A tryptophan in a loop, with an arginine beside it, was the most distinctive residue of this site on thioredoxin from Actinomycetes. The design set against it was an 89-residue helical minibinder. All structures and binding changes described here were computed rather than measured.

Target sequence: MVEITLITKPGCHLCDDARPIVERVVAGFDQATLTELSILDDPALAERYSDDIPVVLIDGRQHSAWRVDEAKLTDRIRTRLGA

Starting binder: SEEQEDVAFELLKMIRKRAPRQVAITLKKVGIPYTPELASRVIDQVMVNLQDYYMNNLDDAIRKYAIFKANPALIDGFLEEKMREVLAQ

A model of the two together, with the target as the first chain:
Amino acid sequence: MVEITLITKPGCHLCDDARPIVERVVAGFDQATLTELSILDDPALAERYSDDIPVVLIDGRQHSAWRVDEAKLTDRIRTRLGA
Amino acid sequence: SEEQEDVAFELLKMIRKRAPRQVAITLKKVGIPYTPELASRVIDQVMVNLQDYYMNNLDDAIRKYAIFKANPALIDGFLEEKMREVLAQ
């Protein structure tokens, strides 16, 4: 099981571009889950990531900031699942 | 390694912190009127380019991190160079 976290905020253009990519990639793996978190809801996330959104975490480790590459994210999830 | 990738993201975070001030300086030097929309686009493109480069060149990311950690003011000249490259496109 691989946990993908997408960290965003409302009104973020790069976040709106990234969301469908991340959703599509995660949907391709039965053993992957996606949680979206807003920096507006958590001051610790805002302190850590507000300049870097959208941030993708894989099992709590940062995978990307600003732009998400579909192929790279797919490959990293496959590696974490042992494929 | 994953540890090297963590350092690369710390490098990018250090650079990103200085970008809002530097984009205003750079736009003024090149004679382009500042708007928040242009500044955001330039910063975003610089950071995307730097992420692409450093995540594919982790040894360089570690070296640059050490240099900028020791002397953060060097980030300003580095950012100006990258911003000029984006603006020239």

At the start, the binder's L12 and R16, on helix 1, and M47 and Q51, on helix 2, gathered around that tryptophan, W66. Helix 1 also lay along the target strand containing R61 and Q62. Each candidate was made from the best design so far, called the working design.

## Candidate 1: E5D

If E5D was applied to helix 1, predicted binding went down. The binder's E5 had formed a salt bridge with target R76, whereas D5 made no lasting contact. Aspartate kept the charge but was one methylene shorter, which probably left the arginine out of reach. The mutation was dropped.

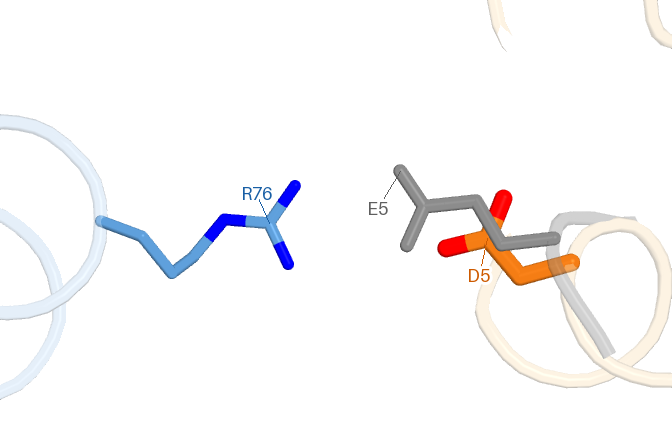
E5D beside target R76, with the old side chain in gray, the new one in orange and the target in blue. Throughout, dashed lines are the polar contacts of just the one model drawn; a bond that most other predictions lack is treated as absent in the text.

## Candidate 2: R16K

When R16K was introduced into helix 1, the modelled complex was far weaker. R16 had hydrogen-bonded to the backbone of target D51 and rested against D51 and W66. The lysine variant could not be placed reliably and was discarded. Positive charge alone apparently could not replace arginine's broad, flat guanidinium group.

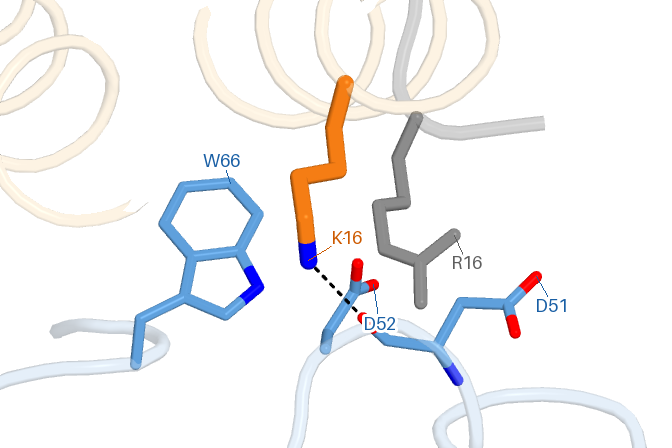
R16K with target D51, D52 and W66.

## Candidate 3: F9H

By the model's reckoning, the F9H variant was a far stronger binder than the working design. F9, on helix 1, had lain across target Q62, H63 and S64. Histidine settled against Q62 and hydrogen-bonded to both its backbone and its side chain, suggesting that this strand suited a ring with polar atoms. F9H was carried forward.

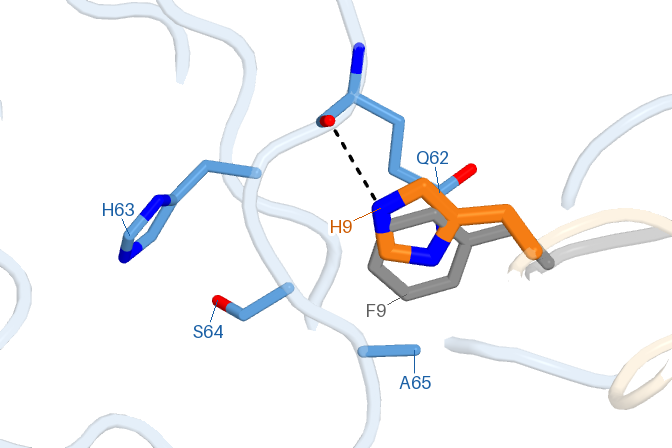
F9H with target Q62, H63, S64 and A65.

## Candidate 4: K13R

With K13R applied to helix 1, predicted binding stayed about flat. Arginine preserved lysine's hydrogen bond to the target R48 backbone and its salt bridge with target D52, and added a hydrogen bond to Q62. However, it sat near R48's positive charge, and binder D44 lost contact with target L14. Gains and losses may have cancelled, and the working design kept K13.

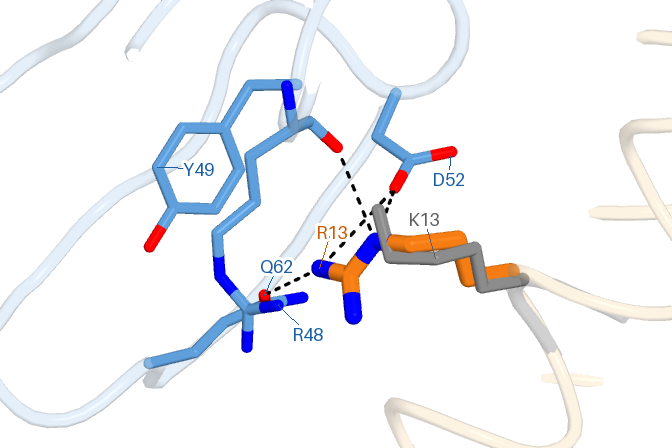
K13R with target R48, Y49, D52 and Q62.

## Candidate 5: L12Y and Q45R

When L12Y and Q45R were introduced together, the computed complex was far weaker. L12 had touched target W66, and Q45, on helix 2, had hydrogen-bonded to target R67. No dependable bound arrangement emerged, and both mutations were dropped. Crowding at W66 or repulsion from R67 could have contributed, but their effects could not be separated.

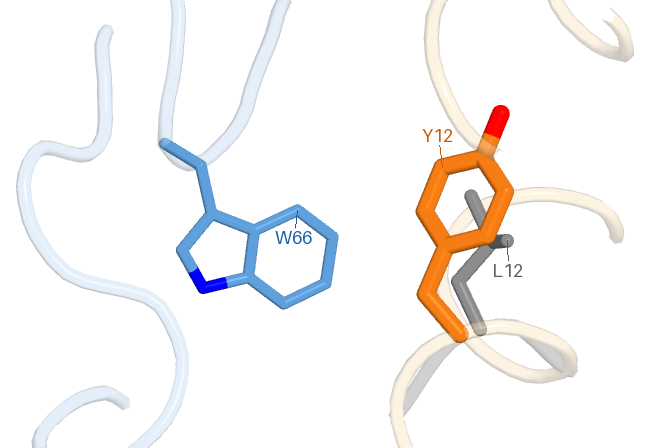
L12Y beside target W66.

## Candidate 6: H9L and Q45R

The model rated the variant with H9L and Q45R a weaker binder than the working design. L9 still touched target Q62 but lacked histidine's hydrogen bonds, while R45 replaced a hydrogen bond to target R67 with a close approach of like charges. Binder E2 gained a salt bridge to target R76, but E10 and K13 lost their bonds to target R48. Either mutation could have been costly, and neither was kept.

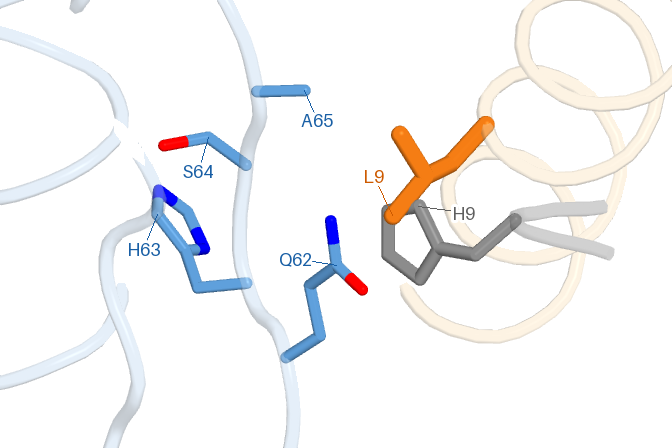
H9L with target Q62, H63, S64 and A65.

## Candidate 7: D52Y

Once D52Y was applied to the binder's helix 2, predicted binding went up. The aspartate had formed a salt bridge with target K72, yet tyrosine found no steady partner, so its own contacts did not explain the gain. The effect may have been indirect: binder Q51 gained a hydrogen bond to the target R67 backbone and binder N56 one to K72, although E10 lost its salt bridge with target R48. D52Y joined the working design.

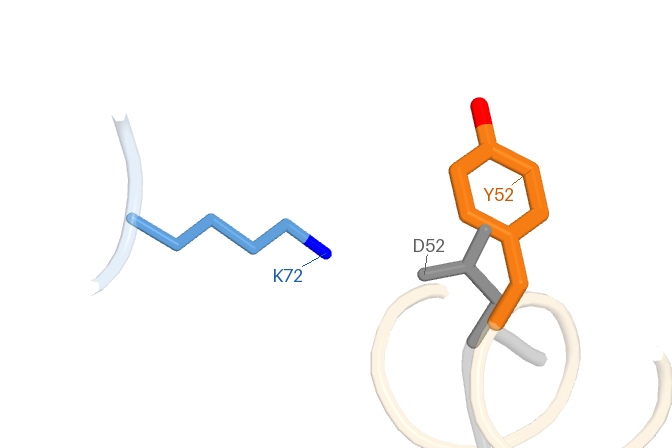
The binder's D52Y beside target K72.

## Candidate 8: H9F

When H9F restored the original phenylalanine, the modelled complex was far weaker. The ring again spread over target Q62, H63 and S64, but the hydrogen bond to the Q62 backbone vanished. Broader packing seemed a poor substitute for that bond, and H9 stayed.

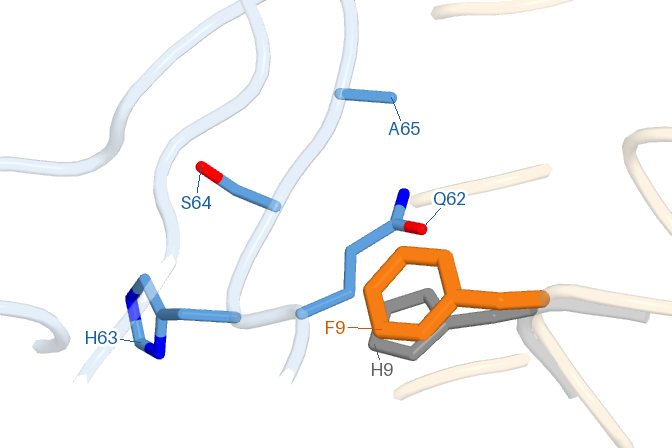
H9F with target Q62, H63, S64 and A65.

## Candidate 9: E2M

By the model's reckoning, the E2M variant bound far more weakly than the working design. E2, at the start of helix 1, had leaned on target R61 and formed salt bridges with R61 and R80. Methionine preserved only the packing, which pointed to the negative charge as the important feature. E2 was retained.

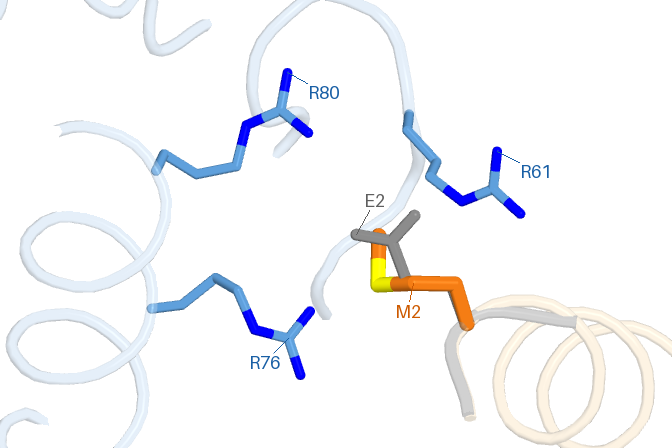
E2M with target R61, R76 and R80.

## Candidate 10: E5H

If E5H was applied to the binder, predicted binding fell sharply. The variant had no trustworthy placement on the target and was set aside. Histidine, usually neutral, presumably could not stand in for glutamate's salt bridge with target R76.

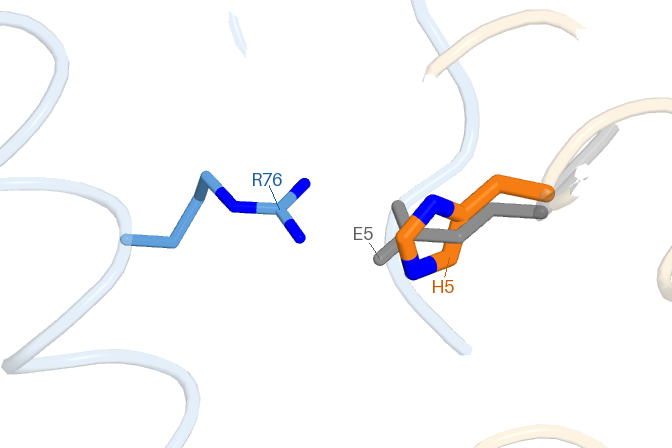
E5H beside target R76, with the variant laid onto the earlier design's pose.

## Candidate 11: M47F

When M47F was introduced into helix 2, the computed complex was much weaker. M47 had nestled against target W66, and with phenylalanine the binder's position became uncertain. A flexible methionine may have fitted the tryptophan where a rigid ring could not, though both were hydrophobic. M47 stayed.

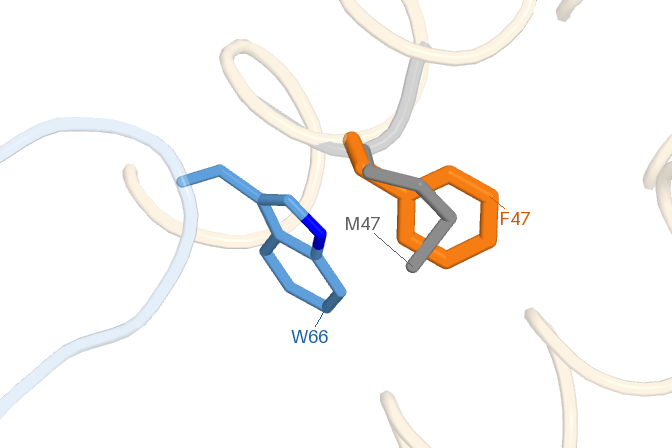
M47F beside target W66, with the variant overlaid on the earlier design's pose.

## Candidate 12: H9F and K13R

The model judged the variant with H9F and K13R a far weaker binder than the working design. F9 lost the hydrogen bond to the target Q62 backbone. R13 kept the salt bridge with target D52 and reached Q62, but sat near R48's charge without bonding to its backbone. Since H9F alone had fared similarly, it was the likelier cause. The pair was rejected.

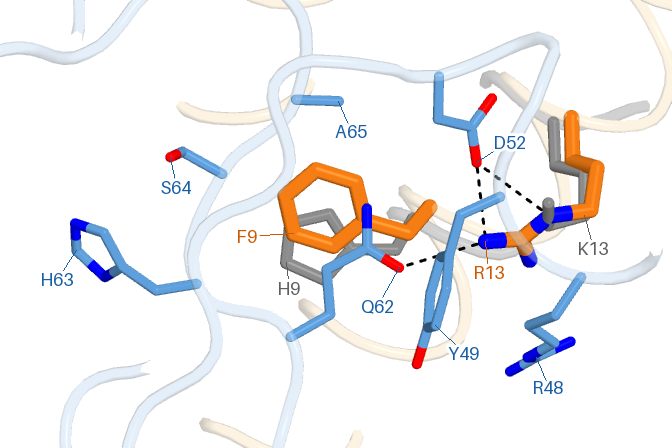
H9F and K13R with target R48, Y49, D52, Q62, H63, S64 and A65.

## Candidate 13: Q51V

With Q51V applied to helix 2, predicted binding dropped steeply. Q51 had hydrogen-bonded to the backbone of target A65 and R67 while touching A65 and W66. Valine's short, nonpolar side chain could offer no such bonds, perhaps explaining why no convincing complex emerged. Q51 was kept.

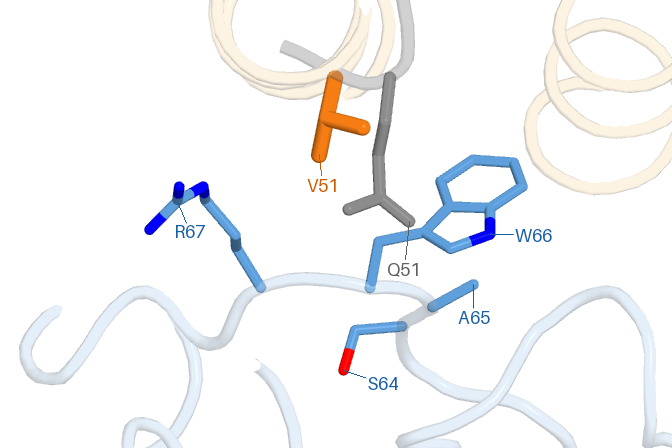
Q51V with target S64, A65, W66 and R67.

## Candidate 14: H9F and A73K

When H9F and A73K were introduced, the modelled complex was far weaker. Binder position 73, on helix 4, had no persistent target contact before or after. F9 once more traded the hydrogen bond to the target Q62 backbone for wider packing, which probably accounted for the loss. Neither mutation was adopted.

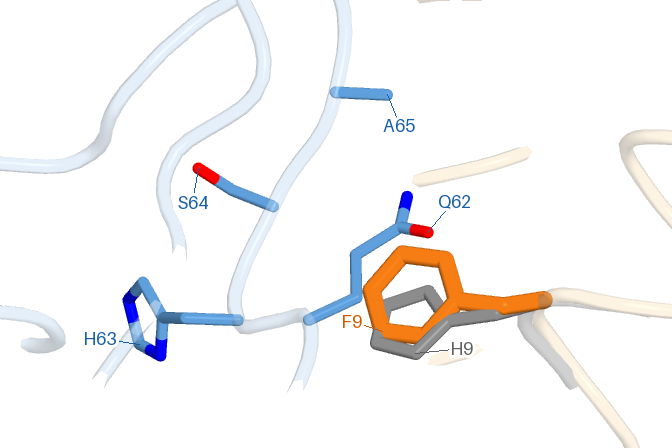
H9F against target Q62, H63, S64 and A65.

## Candidate 15: K13R and D44Y

By the model's reckoning, the variant with K13R and D44Y was a stronger binder than the working design. On helix 2, D44 had touched only target L14, whereas tyrosine's larger ring also reached W66 and R67. R13 kept lysine's bonds, added one to target Q62 and lay against R48 and Y49, despite R48's like charge. Binder E10 and K17 gained salt bridges with target R48 and D51, respectively, while Q51 and N56 lost their hydrogen bonds to target R67 and K72.

K13R alone had made little difference in an earlier design, but D44Y was never tried alone, so the gain belonged to the pair. Both were carried forward.

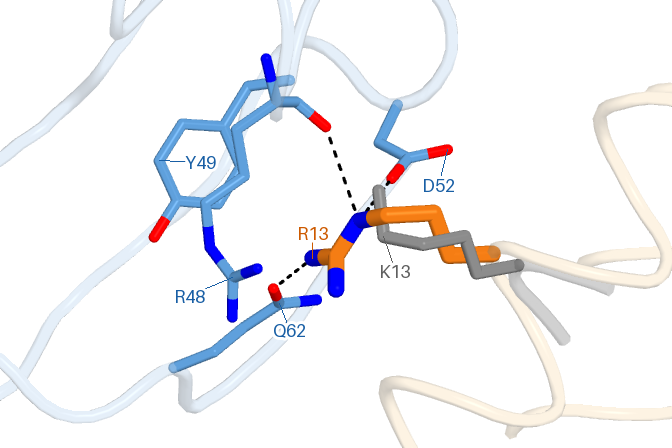
K13R among target R48, Y49, D52 and Q62.

## Candidate 16: L12M and R13Y

If L12M and R13Y were applied to the binder, predicted binding went far down. M12 touched target W66 as leucine had. Y13 still rested on target R48 but gave up the salt bridge with D52 and the hydrogen bonds to R48 and Q62. Those losses offered a plausible explanation, although neither mutation was tested separately. Both were dropped.

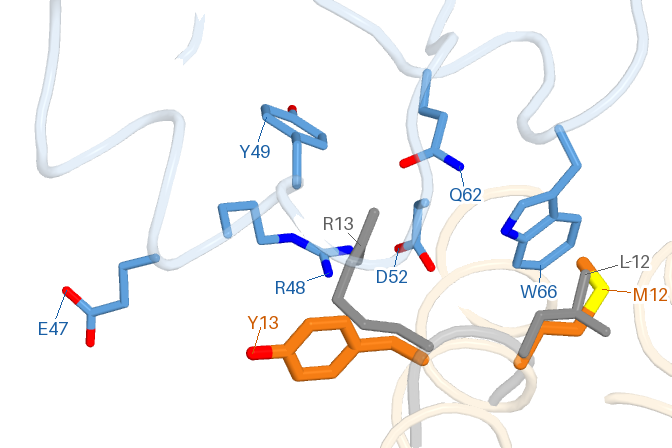
R13Y and L12M with target E47, R48, Y49, D52, Q62 and W66.

## Candidate 17: H9S

When H9S was introduced, the computed complex was much weaker. Serine remained against target Q62 but made none of histidine's hydrogen bonds. Polarity was apparently insufficient without the reach and geometry of the imidazole ring, and H9 remained.

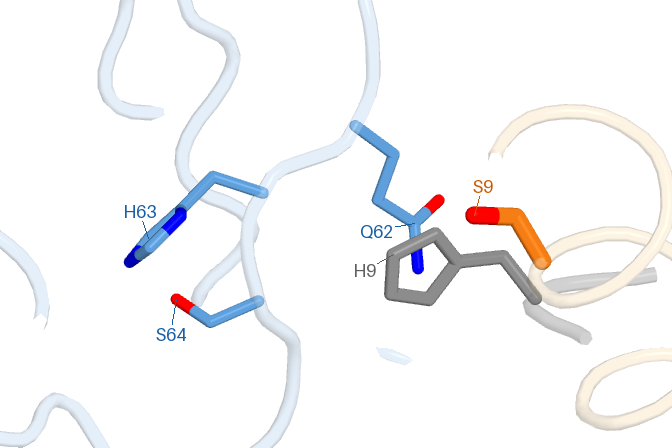
H9S with target Q62, H63 and S64.

## Candidate 18: Y44N

In the model, the Y44N variant was a far weaker binder than the working design. Asparagine touched target L14 but no longer W66 or R67. This single change supported the idea that tyrosine's broad ring was useful for spanning that patch. Y44 was retained.

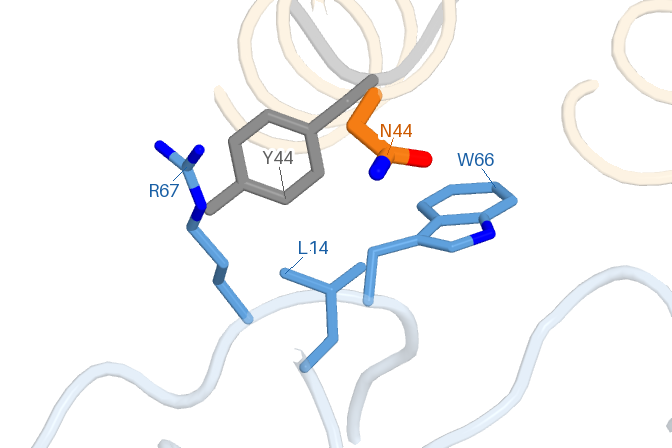
Y44N with target L14, W66 and R67.

## Candidate 19: E5L

With E5L applied to the binder, predicted binding fell a long way. Leucine lost the salt bridge with target R76 and found no other stable contact, while binder R13 stopped packing against target R48. Binder E2 picked up a salt bridge to R76, seemingly without making up the loss. The mutation was discarded.

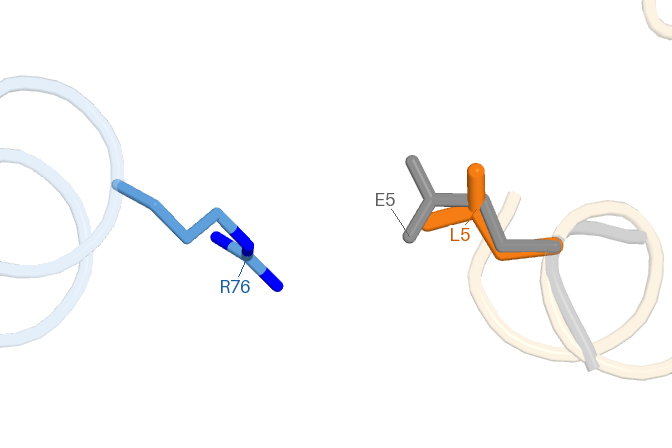
E5L beside target R76.

## The final design

The best design was candidate 15, which carried F9H, K13R, D44Y and D52Y. It was predicted to bind far better than the starting design, and its interface was modelled with confidence.

Final binder: SEEQEDVAHELLRMIRKRAPRQVAITLKKVGIPYTPELASRVIYQVMVNLQYYYMNNLDDAIRKYAIFKANPALIDGFLEEKMREVLAQ

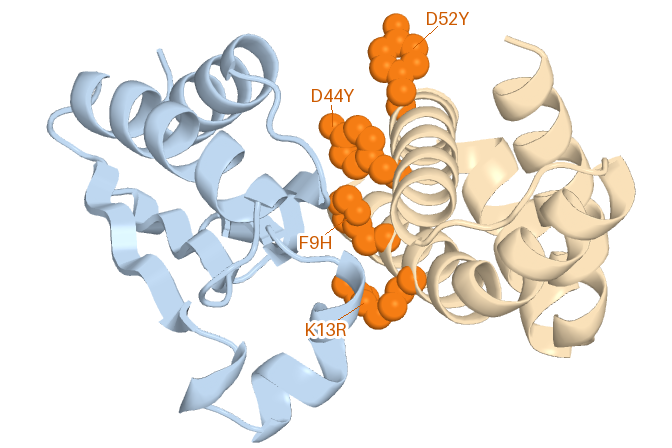
The whole final complex, with the target in pale blue, the binder in pale orange and the side chains that differ from the start as orange spheres.

## What the target wanted

Along binder helix 1, the predictions favored glutamates at positions 2 and 5, facing target R61, R80 and R76. They preferred histidine at position 9, hydrogen-bonded to target Q62, and arginine at 16, against target D51 and W66. Position 13 suited a positive side chain that could reach target D52, with arginine coming out ahead only alongside D44Y.

Around target W66, they favored a binder with tyrosine at 44, flexible methionine at 47 and a glutamine at 51 that bonded to the target backbone. Leucine at 12 completed this group, though it was never varied alone. Tyrosine at binder position 52 helped without any steady contact of its own.

The changes to avoid, by these predictions, were removing the charge at 2 or 5, shortening the side chain at 5 or 44, putting a rigid ring at 47 and giving up hydrogen bonds at 9 or 51. Even E5D and R16K, which preserved charge, lowered predicted binding, suggesting that this target needed reach and shape matched as well as charge.